# Mutating a nanobody against a Veillonella seminalis DUF669 protein

The target was a DUF669 domain-containing protein from Veillonella seminalis.

Target sequence: MIQIKTDKRQGYMTDGGKKVPYGVYKCVVTAIGVDYTGNVPYFYLKVKVLTGEHRDEYINIYQAIDTGYGIWVVNRWLQALHDNISVEFKNYQSYTELIQTILATIKDKTVFTIDYQKDNVSLVKEG

Starting nanobody, numbered sequentially along the chain: DVQLQASGGGSVQAGGSLRLSCVASQNIYDFVYMGWYRQVPGSQRERVALIFGDGTRYAGSVEGRFTISRDNAKNSIYLQMNNLKPEDSAVYYCRALDEGSYWGQGTQVTVSS

Predicted structure:
Amino acid sequence: MIQIKTDKRQGYMTDGGKKVPYGVYKCVVTAIGVDYTGNVPYFYLKVKVLTGEHRDEYINIYQAIDTGYGIWVVNRWLQALHDNISVEFKNYQSYTELIQTILATIKDKTVFTIDYQKDNVSLVKEG
Amino acid sequence: DVQLQASGGGSVQAGGSLRLSCVASQNIYDFVYMGWYRQVPGSQRERVALIFGDGTRYAGSVEGRFTISRDNAKNSIYLQMNNLKPEDSAVYYCRALDEGSYWGQGTQVTVSS
């Protein structure tokens, strides 16, 4: 009898995840925030692709921010979204307030270029 | 206007298995992520498992025993719960995150010794 070793790890559904392939896209930010529900806070960033084959499709980016590495990653993204103004984490409440201020400024209008790669995502404001 | 319908809860003896299902009223791959959460009376709602992109994350207490999965064609996520323990007893909720949170109604899981 052939034993399929991957059945437990293959419980993850394929083709259910990322629709937009890795690449470089023009986009607008439609959502950013911190999800505090549960034990680990997660930063999330949602962008809508503006041009090309994947126009009007979304890229979803997320990062746990319970570690210094995760906060460093998110600070880099927030700096890019916040006119390259340096961002520091002081506490979760003030961080969330900053994020919501940034979103209010840029939501659905400020155009960015996203370089969307598996382990390296960056954004640059256009214009 | 996103509706989530959770099912599959029930009673089982320790060491048993259950499979929870959650069906969304719309396409699910555009959500930031989806997941399963659980809550016992008097406690905060605990994140059990998340599914996003091609990745998953689990609470340490369930890793190796629970598996979250997604079927985009059926707009559904699932939670396969194996080797259940009494401390897994809780109301389980499915959730979708987009600009805000959409929650299913809870489904009770009870694991007896």

Every structure and binding outcome here was computed, and nothing was measured.

## Step 1: Tyr29Thr/Arg95Gln

The binder's Tyr29 (CDR1) rested on target Lys19, while its Arg95 (CDR3) formed a salt bridge with target Asp35 and touched Thr37. Carrying Tyr29Thr/Arg95Gln, the binder was predicted to be severely impaired relative to the start, which remained the incumbent. No reliable pose emerged. Glutamine cannot replace arginine's charge, but the loss of the aromatic ring may also have mattered.

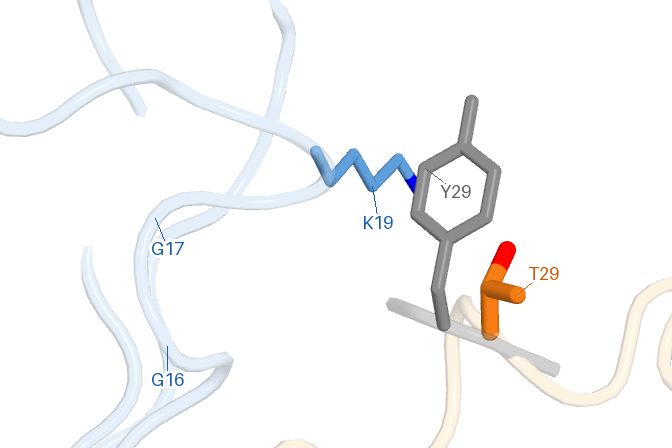
Tyr29Thr near target Gly16, Gly17 and Lys19, with the old side chain gray, the new one orange and target residues blue. Each close-up shows one of several predicted models, with close polar atoms joined by dashes; the text follows the consensus of the predictions, so the two can differ.

## Step 2: Gly53Asp

Gly53 in CDR2 only grazed the target's Gly16–Lys18 loop. The way I saw it, Gly53Asp was a large predicted gain for binding, and it became the incumbent. The pose shifted, and Asp53 made backbone hydrogen bonds with target Gly17 and Lys18, lay against Lys18 and hydrogen-bonded to Asn60. Binder Phe52 and Arg70 also gained bonds to the loop's backbone. Replacing a flexible glycine may have steadied CDR2 for this pairing.

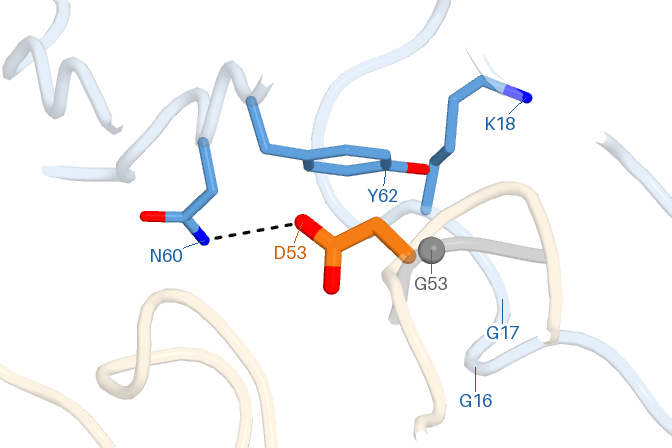
Gly53Asp beside target Gly16, Gly17, Lys18 and Asn60.

## Step 3: Leu97Trp

Leu97 in CDR3 sat against target Asp35 and Tyr44. If I had to sum up the prediction for Leu97Trp in a word, it'd be worse, and the incumbent stayed. Tryptophan touched the same residues, but the binder moved, losing backbone bonds from its Phe31 to target Asn60 and its Phe52 to target Gly16. The indole was probably too bulky.

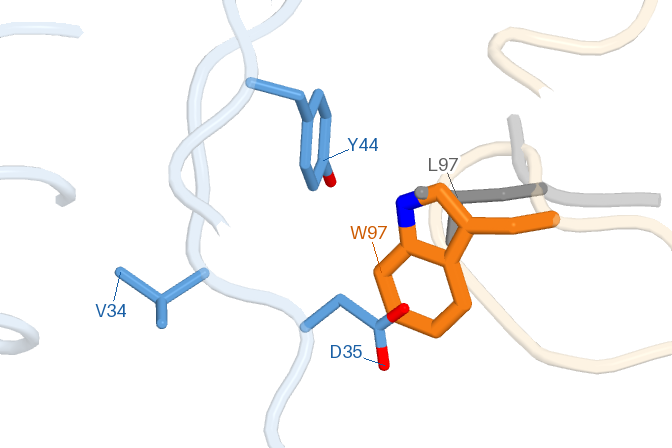
Leu97Trp with target Val34, Asp35 and Tyr44.

## Step 4: Val32Ile/Asp53Ser/Arg57Asp

Val32 in CDR1 contacted target Tyr44 and Lys46. In CDR2, Asp53 held the target loop and Asn60, while Arg57 brushed target Tyr42. Val32Ile/Asp53Ser/Arg57Asp: a better binder by prediction, and all three were carried forward.

In a shifted pose, the longer Ile32 also reached target Asn60, and Asp57 hydrogen-bonded to Tyr42. Ser53 kept the backbone bond to Lys18 but gave up the bonds to Gly17 and Asn60. The new contacts may have outweighed those losses, though no single mutation could be credited.

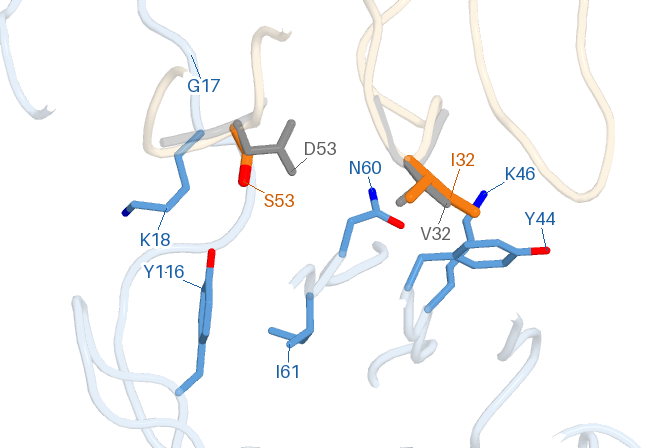
Asp53Ser and Val32Ile among target Lys18, Tyr44, Lys46 and Asn60.

## Step 5: Asp54Ile

Asp54 in CDR2 hydrogen-bonded to target Tyr22 and Tyr62. The takeaway for Asp54Ile was that predicted binding deteriorated, so it was dropped. Isoleucine leaned on target Lys18 and Tyr22, and binder Ala73 lost a backbone bond to target Asp15. Nonpolar contact apparently made a poor substitute for a carboxylate that could pair with tyrosine hydroxyls.

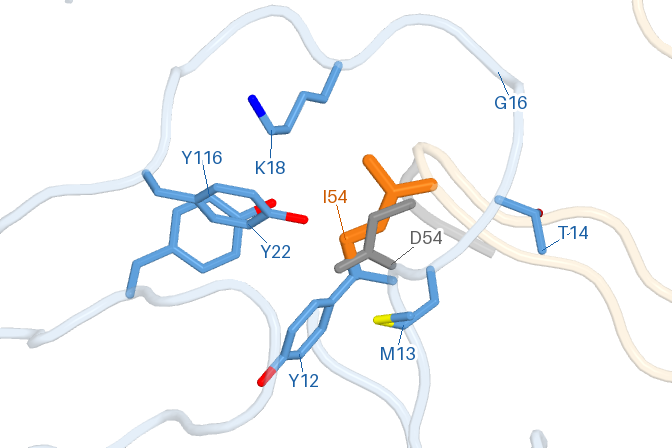
Asp54Ile near target Lys18, Tyr22 and Tyr116.

## Step 6: Ile32His/Asp54Tyr/Thr56Asn

Ile32 lay across target Tyr44, Lys46 and Asn60, Asp54 bonded to the two tyrosines, and Thr56 (CDR2) skimmed target Arg9. These mutations sharply compromised predicted affinity and were discarded. His32 hydrogen-bonded to Asn60, Tyr54 settled against target Ile61 and Tyr62 and bonded to the latter's backbone, and Asn56 found no lasting partner. Losing the bond to Tyr22 may have contributed, as may the more polar residue at 32.

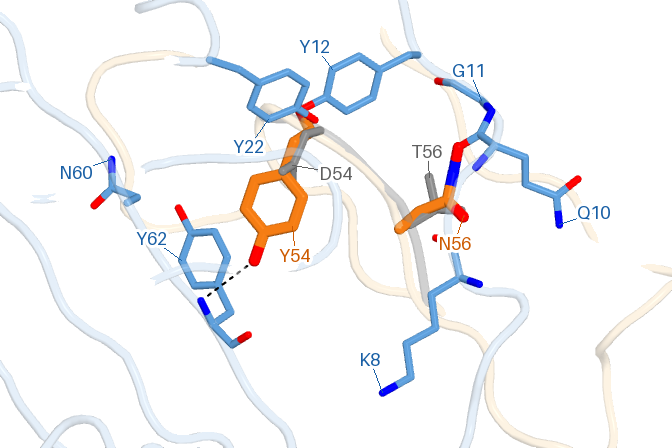
Asp54Tyr and Thr56Asn with target Tyr12, Tyr22, Asn60 and Tyr62.

## Step 7: Gly55Ser

Gly55 in CDR2 made only glancing contact with target Tyr62. Carrying Gly55Ser, the binder was modelled as weaker than the incumbent, which stayed. Serine added a hydrogen bond to Tyr62, so the contacts did not explain the result. Perhaps the loop needed a backbone shape that glycine adopts more easily.

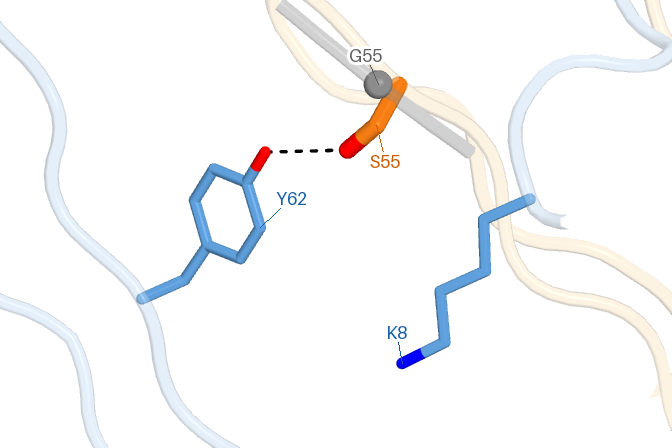
Gly55Ser near target Lys8 and Tyr62.

## Step 8: Phe52Tyr

Phe52 in CDR2 rested against target Tyr42 and Tyr62. As I read the prediction, Phe52Tyr was a large loss for binding, and phenylalanine was retained. Tyr52 hydrogen-bonded to Tyr42 and still touched Tyr62, but binder Ser53 lost its packing on target Lys18 and binder Arg70 let go of Gly17. Accommodating the hydroxyl may have loosened the grip on that loop.

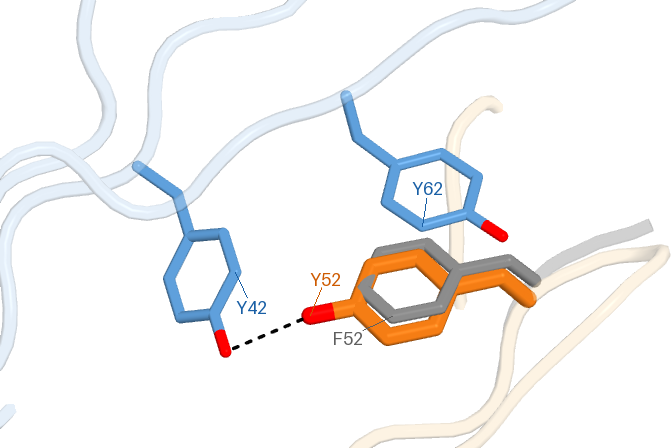
Phe52Tyr with target Tyr42 and Tyr62.

## Step 9: Ile32Met/Arg95Ser/Leu97Gly

Ile32 covered target Tyr44, Lys46 and Asn60, Arg95 engaged Asp35 and Thr37, and Leu97 contacted Asp35 and Tyr44. Summed up briefly, Ile32Met/Arg95Ser/Leu97Gly was computed to be much worse, and the incumbent stood. The complex could not be modelled with confidence. Removing both the charge and the packing around target Asp35 was a plausible cause, although methionine's part was unknown.

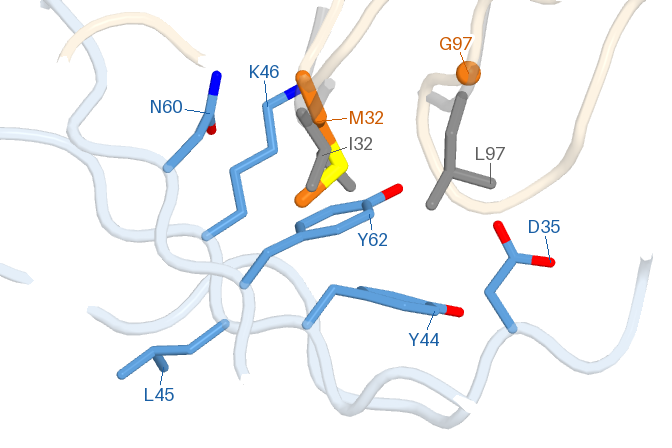
Ile32Met and Leu97Gly with target Asp35, Tyr44, Lys46 and Asn60.

## Step 10: Asp54Leu/Glu99Val

Asp54 bonded to target Tyr22 and Tyr62, and Glu99 in CDR3 touched target Ala31. Asp54Leu/Glu99Val: a worse binder in the prediction, and neither was kept. Leu54 merely rested on Tyr22, while Val99 hardly reached target Tyr44. This echoed Asp54Ile, suggesting that the lost hydrogen bonds mattered, though Val99 could have shared the blame.

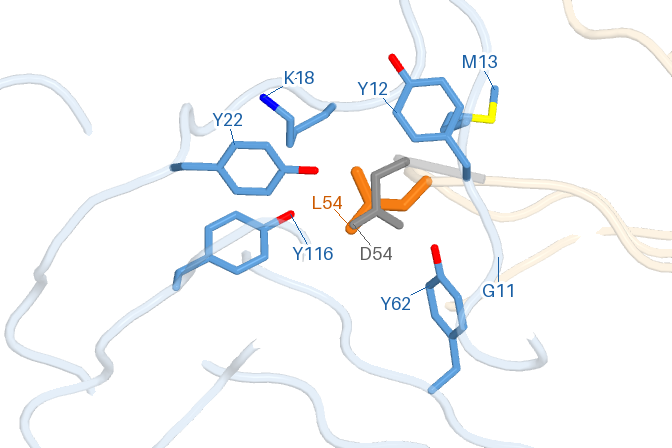
Asp54Leu near target Lys18, Tyr22 and Tyr62.

## Step 11: Ile32Phe/Leu50Gly/Tyr58His

Ile32 sat on target Tyr44, Lys46 and Asn60. In CDR2, Leu50 packed against target Tyr42, and the binder's Tyr58 had no steady partner. The takeaway for Ile32Phe/Leu50Gly/Tyr58His was that computed binding deteriorated badly, leaving the incumbent in place.

Phe32 spread onto target Leu45 and Tyr62, Gly50 lost Tyr42, and His58 only brushed target Arg9. Binder Asp30 and Phe31 lost their backbone bonds to the target. Crowding at 32 or the gap at 50 could have been responsible.

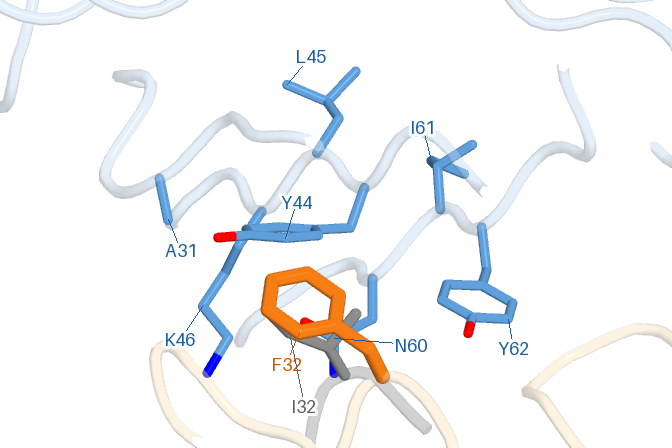
Ile32Phe among target Tyr44, Leu45, Lys46, Asn60 and Tyr62.

## Step 12: Tyr33Val/Leu97Phe

Tyr33 in CDR1 hydrogen-bonded to target Asp35 and touched Tyr42 and Tyr62, while Leu97 lay against Asp35 and Tyr44. The Tyr33Val/Leu97Phe pair boosted predicted affinity and became the incumbent.

Val33 kept only Tyr62, and Phe97 retained leucine's partners. Binder Arg47 now packed against and hydrogen-bonded to target Tyr42, and Ile32 reached Tyr62, although Asp30 and Phe31 lost backbone bonds to target Lys46 and Asn60. Shrinking residue 33 may have made room for the ring at 97 and for Arg47, but neither mutation was tested alone.

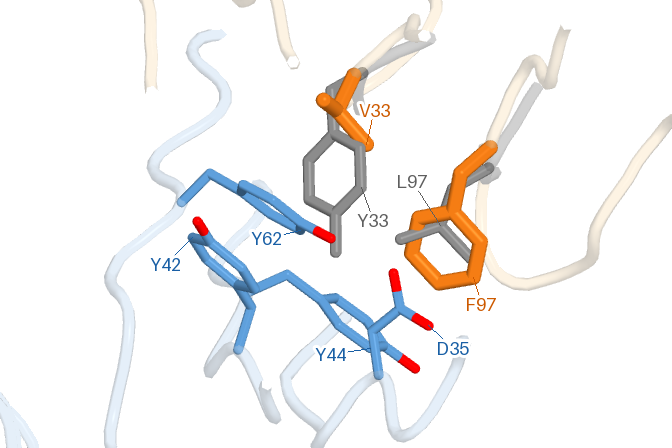
Leu97Phe and Tyr33Val with target Asp35, Tyr42, Tyr44 and Tyr62.

## Step 13: Ser53Thr/Asp98Trp

Ser53 now lightly touched the target's Asp15–Lys18 loop, Asn60 and Tyr116, and Asp98 in CDR3 formed a salt bridge with target Lys46. Carrying Ser53Thr/Asp98Trp, the binder was predicted to be greatly impaired, so the incumbent remained. No dependable pose was found. Tryptophan removed the charge partner for Lys46, and threonine's branch may have crowded the loop. Either could have hurt.

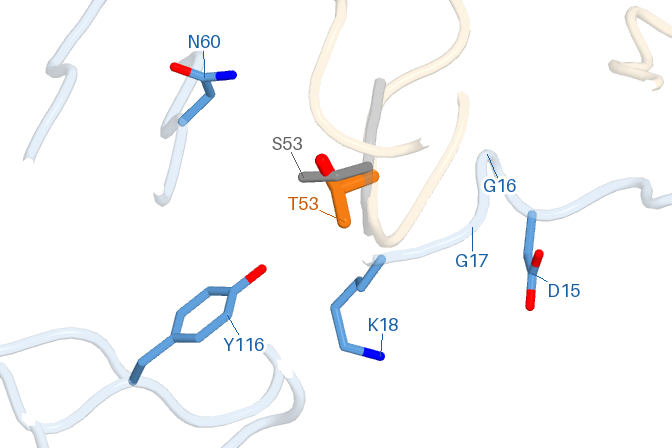
Ser53Thr, laid onto the earlier design's pose, near target Asp15 to Lys18, Asn60 and Tyr116.

## Step 14: Arg95Thr

Arg95 still formed its salt bridge with target Asp35 and a hydrogen bond to Thr37. To my eye, Arg95Thr was a predicted loss for binding, and arginine stayed. Short, neutral Thr95 made no sustained contact, and new packing by binder Glu99 and Ser101 apparently did not compensate. This single mutation supported the idea that losing arginine had contributed in steps 1 and 9.

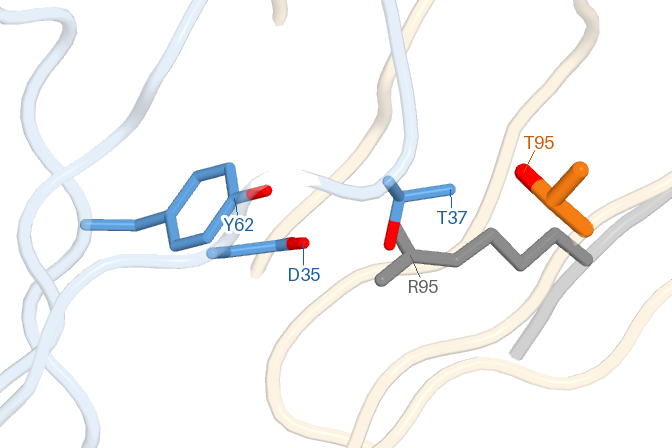
Arg95Thr with target Asp35, Thr37 and Tyr62.

## Step 15: Ile32His/Ile51Leu

Ile32 contacted target Tyr44, Asn60 and Tyr62, and Ile51 in CDR2 rested on target Asp15 and Gly16. In a couple of words, the prediction for Ile32His/Ile51Leu was far worse, and both isoleucines stayed. There was no trustworthy pose to inspect. Histidine at 32 had also featured in step 6, hinting at a poor fit, but it was never isolated.

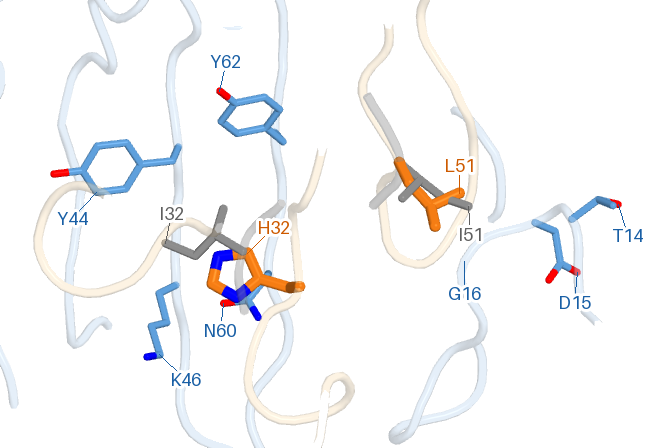
Ile32His and Ile51Leu, laid onto the earlier design's pose, near target Asp15, Gly16, Tyr44, Asn60 and Tyr62.

## Step 16: Phe31Trp/Phe97Tyr

Phe31 in CDR1 just reached target Asn60, and Phe97 lay against target Asp35 and Tyr44. Phe31Trp/Phe97Tyr: a much worse binder as modelled, so the incumbent held. The pose moved, Trp31 made a backbone bond to Asn60, and Tyr97 kept the same partners. CDR1 gained other bonds too, while its Ile32 lost Asn60. The contacts offered no clear explanation, though either larger ring might have strained the fit.

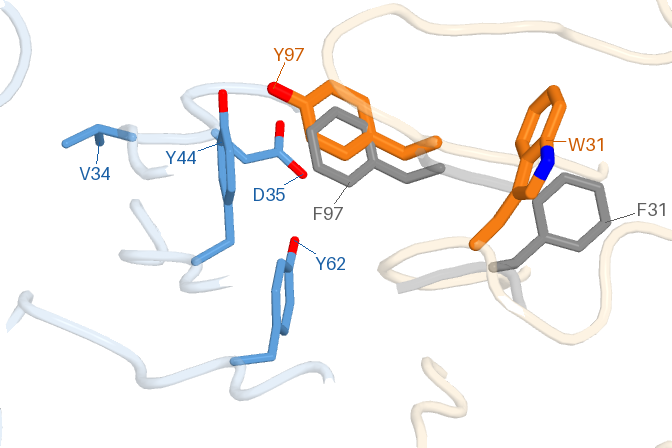
Phe97Tyr and Phe31Trp with target Val34, Asp35, Tyr44 and Tyr62.

## Step 17: Asp30Ser

Asp30 in CDR1 hydrogen-bonded to target Asn60 through its backbone. The takeaway for Asp30Ser was that predicted binding held about steady, and the incumbent was kept. The pose shifted, leaving Ser30 in faint contact with target Lys46 and Asn60. Neither the carboxylate nor that bond seemed essential.

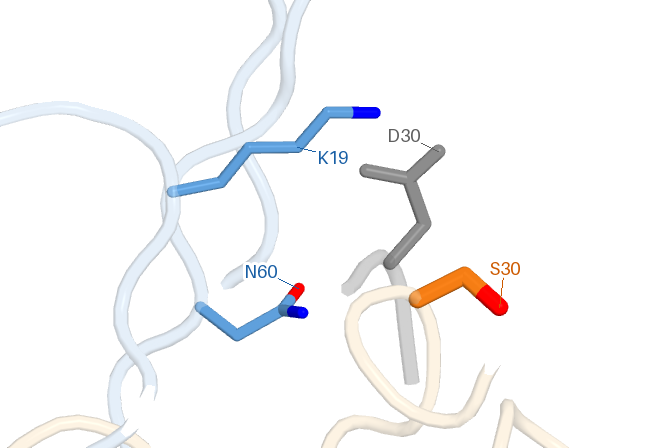
Asp30Ser near target Lys19 and Asn60.

## The resulting design

The best design was the one from step 12, carrying Val32Ile/Tyr33Val/Gly53Ser/Arg57Asp/Leu97Phe. It was predicted to bind far better than the start, with a confidently modelled interface.

Final sequence: DVQLQASGGGSVQAGGSLRLSCVASQNIYDFIVMGWYRQVPGSQRERVALIFSDGTDYAGSVEGRFTISRDNAKNSIYLQMNNLKPEDSAVYYCRAFDEGSYWGQGTQVTVSS

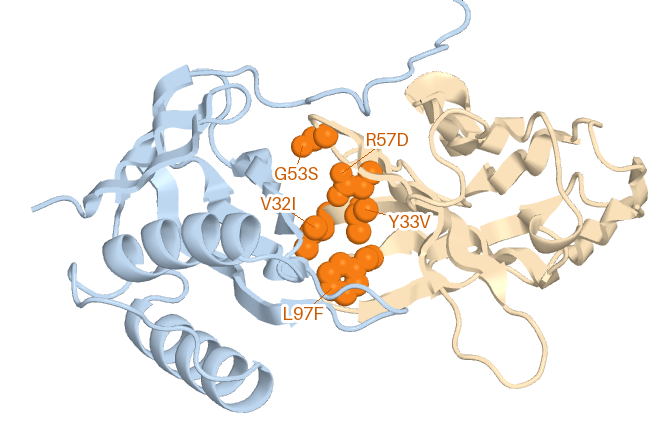
The final complex, with the target pale blue, the binder pale orange and side chains that differ from the start as orange spheres.

## What this target wants from a binder

The predictions favored complementary charges in CDR3: binder Arg95 against target Asp35 and, with less direct evidence, Asp98 against target Lys46.

Around target Tyr42, Tyr44 and Tyr62, they favored nonpolar side chains of the right size: the binder's Ile32, Leu50 and Phe52, with Val33 and Phe97 as a pair. Binder Asp57 and framework Arg47 supplied hydrogen bonds to Tyr42.

The target's Asp15–Lys18 loop was held by binder Ile51, framework Arg70 and a small polar residue at 53. Aspartate there gave the largest predicted gain, and serine remained in the best design. Next door, the predictions preferred Asp54, near target Lys18 and Tyr22, and Gly55. Position 30 tolerated serine.

They argued against removing Arg95, making 54 hydrophobic, or placing tryptophan at 97 while Tyr33 remained. They also disfavored tyrosine at 52 and serine at 55, each of which added a hydrogen bond yet weakened predicted binding.